# Editing a minibinder against a bacteriophage protein

The target is a bacteriophage protein from Staphylococcaceae.

Target sequence: MKVDVKGIKEIEKYLDKKFSKKQMQRITDASLIVAGNKVVELLKKRMTVFEDTGATVDSIKLSEPKNINGTRTVQIHWTGKAGRQYVIHLNEFGRYDRGGNWVNTRGKGVIESALKTGREIYFKEVKRQLERAL

Starting binder sequence: EEEEEDEIIIAPYKGNIVIIFKANPRLIALAVLLKKYVKENGIDKKEFKKAAKEYYKKNKNSSKGKIVLLYLELEEEEEEEEEE

Predicted starting complex, target first:
Amino acid sequence: MKVDVKGIKEIEKYLDKKFSKKQMQRITDASLIVAGNKVVELLKKRMTVFEDTGATVDSIKLSEPKNINGTRTVQIHWTGKAGRQYVIHLNEFGRYDRGGNWVNTRGKGVIESALKTGREIYFKEVKRQLERAL
Amino acid sequence: EEEEEDEIIIAPYKGNIVIIFKANPRLIALAVLLKKYVKENGIDKKEFKKAAKEYYKKNKNSSKGKIVLLYLELEEEEEEEEEE
């Protein structure tokens, strides 16, 4: 027995009628902000182990959503001084060698784990907002 | 081979470290609406879930397969909440 392809097509038509591109962007942006802020919180918590003070953790910020190649995107970045950012880069995320190739370090697992959690929260938030709008 | 999801990118940028969290909500929206479609049309949920699992196994890398997977995940979440 197979899933009814006709049913999926009807749902696509319904989605396009019910939600404008702008409404879908609003849901996407709100969900990205919720998930992104959670990732920021997780990074701050997990990365305190690698700081000598704590100022670098406080500089972790979430950007506003924007389009990148047709996809709504948020950026998590550090707003601290350049020297401090460079130290974090070498210790937490790896470094670029002379050929421009990324060399992974022991800190990548922390970020990757936090982003997996953020993706789960994103999906749940989109679900929640759609259920409210329907 | 290792599969890499393009939803998250880690890159240097102007002396900062940038982590890009991308999203495409259309598939999730379609899975939510598929769940409503099944309920509103009186389709047997157990029979539909069985068919959906078969469809996913044969169509793992398609957009329709991803919609069906997300539908199954939504149904499992609802069933767990009702049992509590």

All structures and binding effects described here are computed, not measured.

## F to W at position 21, R to H at 26, L to F at 34, A to W at 51

These binder edits are expected to hurt, so the starting design remains the parent sequence. In the parent, strand residue F21 touches target Y122, while R26 forms a salt bridge with target D16. Tryptophan may crowd the first site and mostly neutral histidine may weaken the second, but the mutant cannot be placed reliably enough to tell.

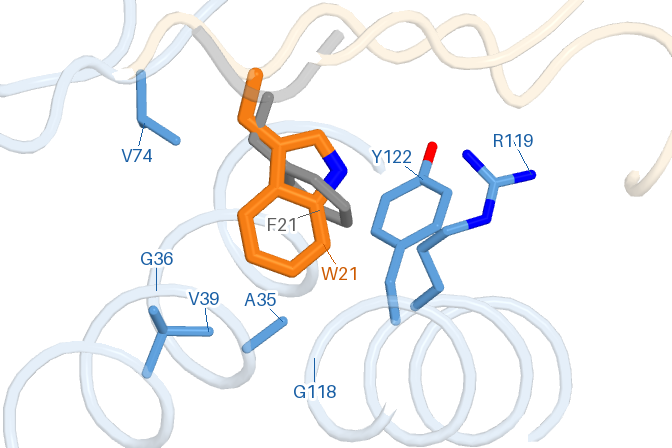
F to W at position 21 near target V74 and Y122, with the old side chain gray, the new orange and target residues blue. Throughout, dashed lines are the polar contacts of just the one model drawn; some don't hold up in repeat predictions, and the text doesn't count them.

## L to W at position 30, V to Y at 32, L to F at 34

Predicted affinity is far lower. In the parent's first helix, L30 and L34 meet target I11, and V32 meets target L130 and L134. Three aromatic rings may be too bulky between these helices, although no dependable complex emerges to show it.

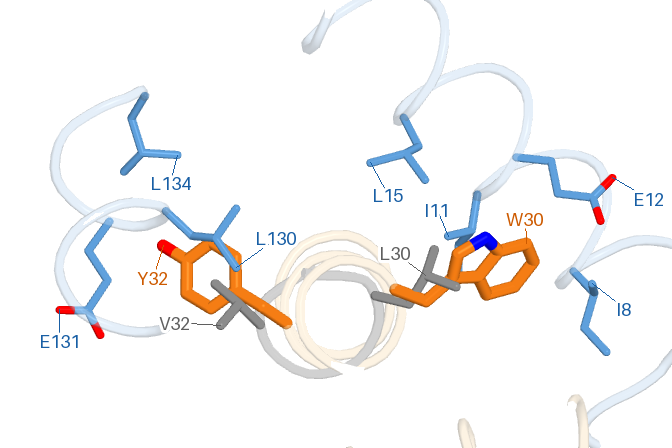
L to W at position 30 and V to Y at 32, near target I11, L15 and L130.

## I to A at position 10, L to P at 34, K to R at 64

This mutant is predicted to bind much worse, and its placement is uncertain. Parent L34 and K64 rest against target I11 and I8, respectively, while I10 has no consistent partner. Proline lacks the backbone hydrogen a helix needs, making position 34 a plausible, unproven cause.

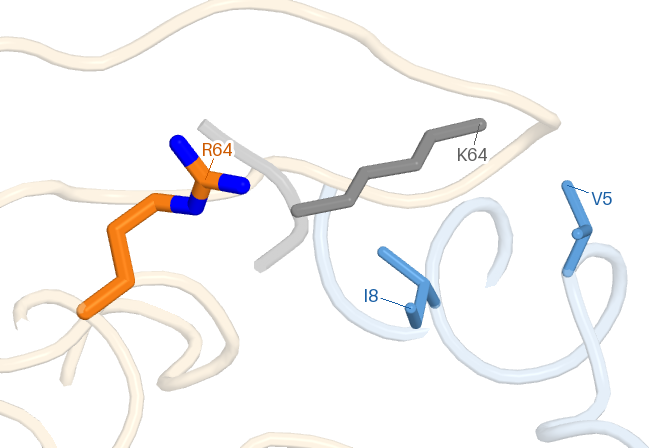
K to R at position 64 near target V5 and I8, with the mutant superimposed on the parent's pose.

## E to Y at position 5, L to A at 30, E to K at 47, A to G at 52

Computed binding goes down, with no trustworthy arrangement of the chains. Parent L30 covers target I11, E12 and L15, and E47 touches target M1. Alanine may leave the first patch underfilled, while glycine could loosen the binder's second helix.

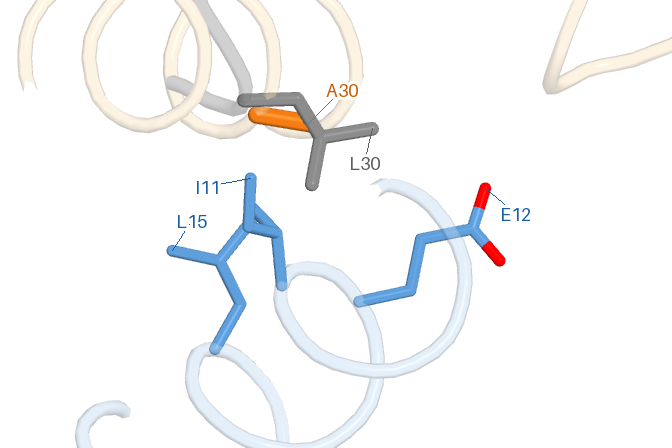
L to A at position 30 beside target I11, E12 and L15.

## E to D at position 5, F to L at 21, A to I at 23, L to I at 74

These edits are expected to help, and the mutant becomes the parent sequence. Binder L21 keeps the backbone hydrogen bond to target V74 and the contact with Y122, adding packing against V74 and I76. In the following loop, I23 loses alanine's backbone bond to target R72 but reaches F123. Binder I74 still meets target K127, and D5 only grazes target R119. A better hydrophobic fit may explain the gain, though no edit is tested alone.

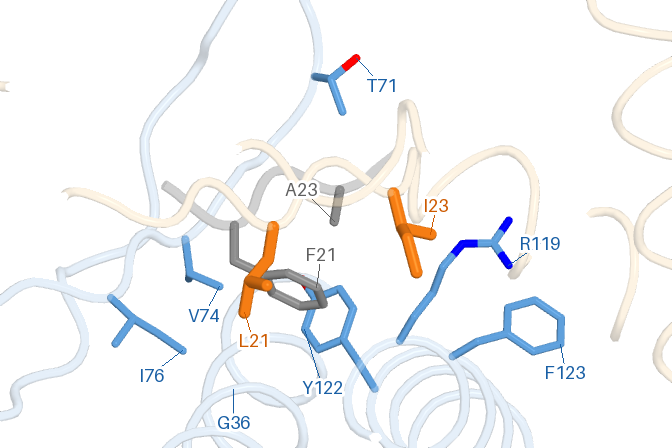
F to L at position 21 and A to I at 23, among target V74, I76, Y122 and F123.

## L to V at position 21, N to K at 24, L to Y at 30, K to R at 35

Predicted affinity is much lower, and the binding geometry is unresolved. Valine may be too short to span target V74, I76 and Y122 as leucine does, and tyrosine may crowd target I11 and L15. The other edits could disturb contacts with target T71 and E131.

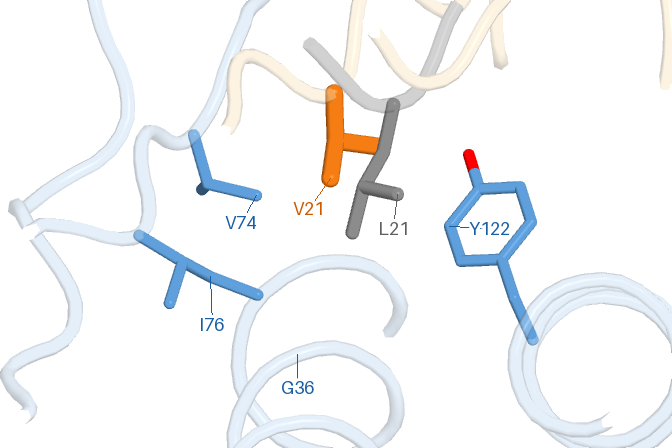
L to V at position 21 near target V74, I76 and Y122.

## I to K at position 8, I to V at 19, I to L at 20, A to W at 29

Computed binding goes down sharply, leaving no reliable complex. Parent I8 lies against target L115 and R119, where lysine would bring charge to a greasy surface beside another positive group. Valine would also trim the side chain that meets target I76, W78 and L115. Either could contribute.

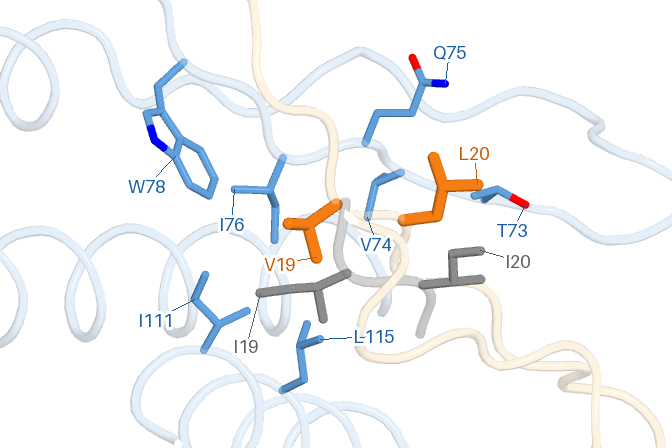
I to V at position 19 and I to L at 20, near target Q75, I76 and W78.

## I to F at position 8, I to L at 10, I to P at 17, F to M at 48

The mutant is predicted to bind better, and all four edits enter the parent sequence. Binder F8 extends beyond target L115 and R119 to V39, G118 and Y122. Where I17 made only glancing contacts, P17 nestles against target R84, V87 and I88. Binder L10 moves from target L115 to V87 and E92, M48 meets target V5, and unedited N16 gains a hydrogen bond to target R84. Broader coverage by the binder's strands probably contributes.

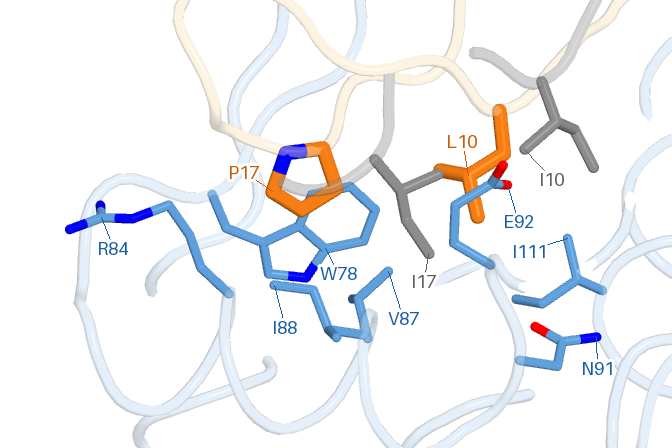
I to P at position 17 and I to L at 10, near target R84, V87, I88 and E92.

## E to A at position 7, I to M at 28, I to R at 43, V to I at 68

Predicted affinity is essentially unchanged, and the parent sequence stays. Binder M28 retains target F123, K127 and L130 but loses V126, while R43 gains a hydrogen bond to the backbone of target K2. Such gains and losses may cancel.

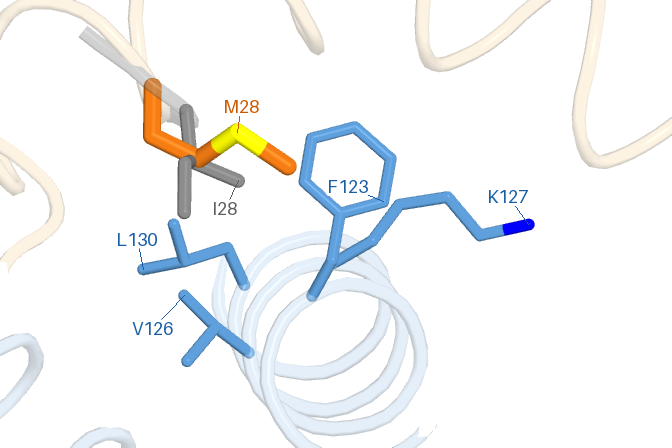
I to M at position 28 beside target F123, V126, K127 and L130.

## R to L at position 26, Y to R at 37, M to I at 48, K to E at 64

This combination is expected to hurt. Binder L26 cannot keep arginine's salt bridge to target D16. Position 37 loses target G7 and E10, position 48 loses V5, and position 64 loses I8. The binder also shifts, suggesting that these contacts together help seat it on the target's N-terminal helix.

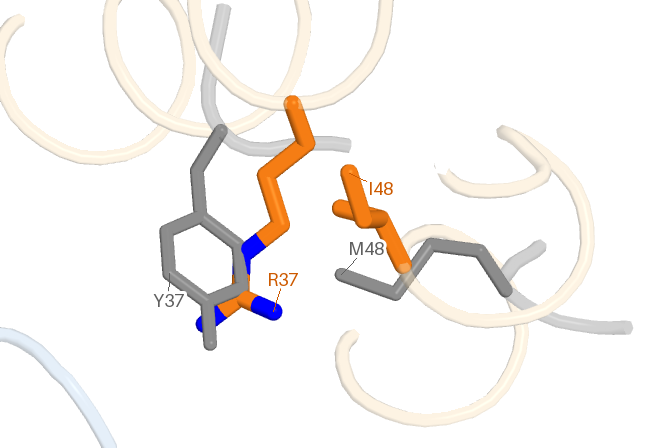
Y to R at position 37 and M to I at 48, with the parent superimposed on the new pose and no target residue close enough to draw.

## P to Y at position 12, K to R at 36, E to L at 77

Computed binding goes up substantially, and this mutant becomes the parent sequence. Binder Y12 reaches target I88, whereas proline had no lasting contact; tyrosine also generally suits a strand better. R36 hydrogen-bonds to the backbone of target L134, a residue lysine only brushed. L77 still leans on target K124 but gives up salt bridges to K124 and K127. The new contacts may outweigh that loss, though their contributions cannot be separated.

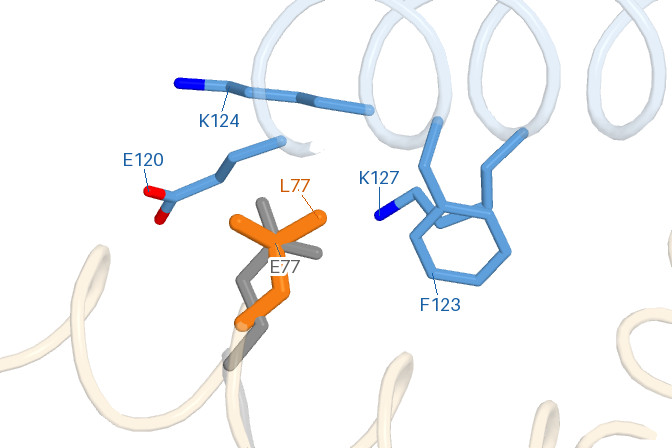
E to L at position 77 near target K124 and K127.

## E to S at position 4, L to F at 21, L to Y at 33, E to A at 78

The mutant is predicted to bind far worse and has no well-defined placement. Parent L21 fits among target V39, V74, I76 and Y122, and L33 among target I11, Y14, L15 and L134. Rings may fit these sites less well, although the starting design accommodates F21. Alanine also removes a salt bridge to target K127.

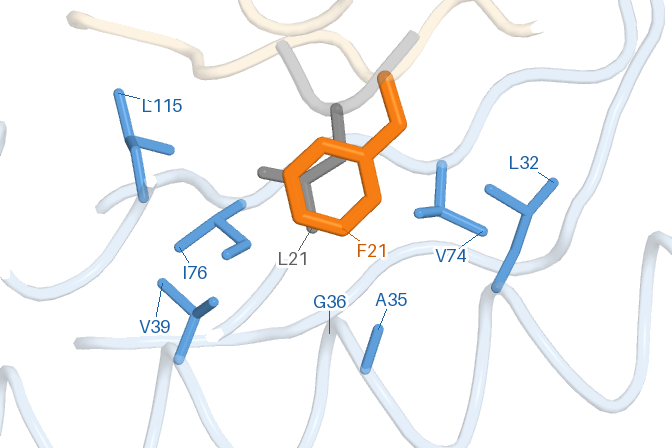
L to F at position 21 among target V39, V74 and I76.

## Y to F at position 12, I to S at 20, Y to F at 55, K to N at 64

Predicted affinity is lower. Binder F12 trades target I88 for H89 and F93, F55 trades target V5 for V3, and N64 keeps target I8. Although S20 gains a hydrogen bond to target Q75, binder N16 loses target R84 and L10 loses target N91, which may cost more.

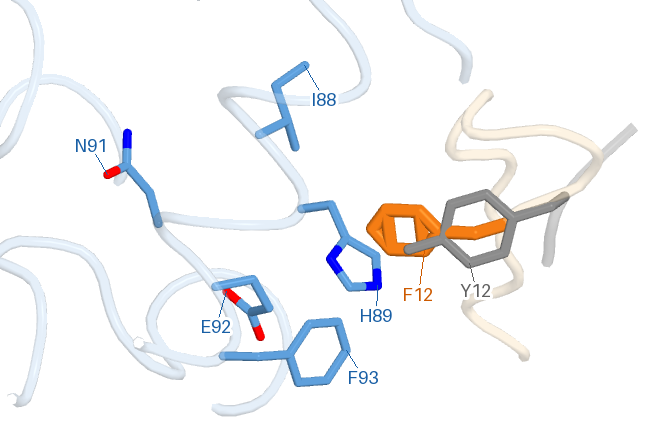
Y to F at position 12 near target I88, H89 and F93.

## Y to E at position 13, P to E at 25, A to F at 29

These edits are expected to hurt greatly. Binder F29 packs more extensively than alanine, against target L15, M24, I27, V126 and L130, but E25 loses proline's contact with target L32, and E13 only skims target Q75. Strand contacts with target L43, R84 and N91 also slip, so added bulk may disturb the fit elsewhere.

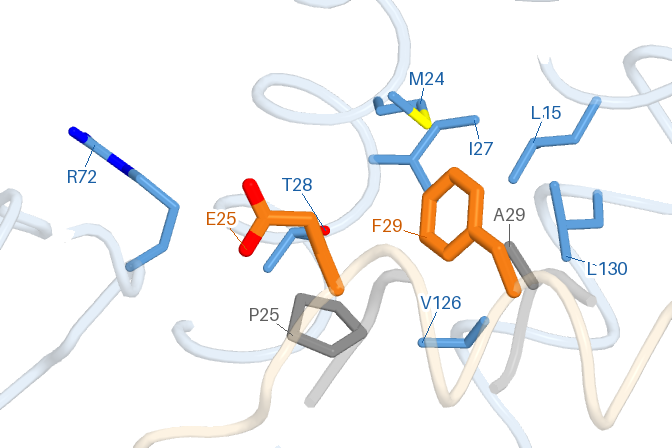
A to F at position 29 and P to E at 25, near target M24, T28 and L130.

## I to Y at position 19, A to Y at 52, E to D at 73, I to Y at 74

Computed binding goes down steeply. Binder Y19 keeps its backbone bond to target I76 but loses isoleucine's packing against L43, I76 and W78, suggesting a poor shape match. The shorter D73 loses target F123 and the salt bridge to R119. A new hydrogen bond from Y74 to the backbone of target F123 evidently does not compensate.

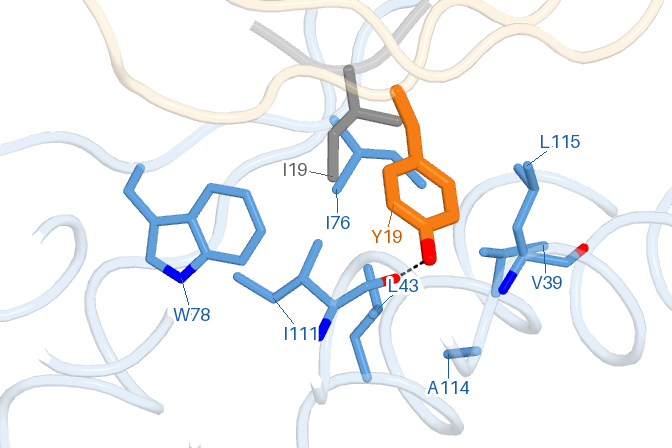
I to Y at position 19 among target L43, I76, W78 and L115.

## D to Y at position 6, L to D at 21, N to Q at 24, E to N at 80

Predicted affinity is far lower, and the binder shifts. D21 loses leucine's packing and its backbone bond to target V74, plausibly because a charge is costly to bury in this hydrophobic site. Binder Y6 forfeits a salt bridge to target R119, and Q24 loses target T71.

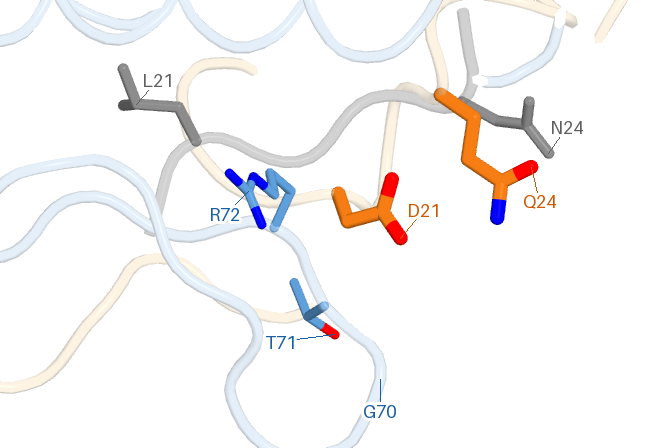
L to D at position 21 and N to Q at 24 near target T71 and R72, with the parent superimposed on the new pose.

## What the predictions favor

The best design is the mutant that introduces Y12, R36 and L77, inheriting D5, F8, L10, P17, L21, I23, M48 and I74. It is predicted to bind far better than the start.

Final sequence: EEEEDDEFILAYYKGNPVIILKINPRLIALAVLLKRYVKENGIDKKEMKKAAKEYYKKNKNSSKGKIVLLYLEIEELEEEEEEE

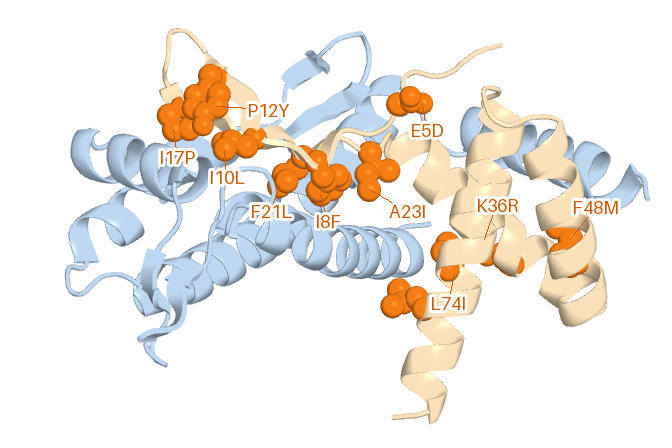
The final complex, with the target pale blue, the binder pale orange and side chains that differ from the start as orange spheres.

Because edits always come in groups, preferences at single positions are inferences. The predictions favor a binder strand paired with target V74 and I76, carrying aliphatic I19 and L21. Around it, they favor aromatic F8 against target R119 and Y122, with Y12 and compact P17 near target I88. In the first helix, they favor P25, a small residue at 29, and leucines at 30, 33 and 34 against target I11. Polar contacts complete the interface: binder N16 with target R84, R26 with target D16, R36 with the backbone of target L134, and D6 and E73 with target R119.

The predictions disfavor combinations that put charge at binder positions 8, 21 or 25, shorten the side chains at 19, 21 or 30, place proline at 34, or introduce aromatic rings at 19, 21, 29, 30 or 32 to 34.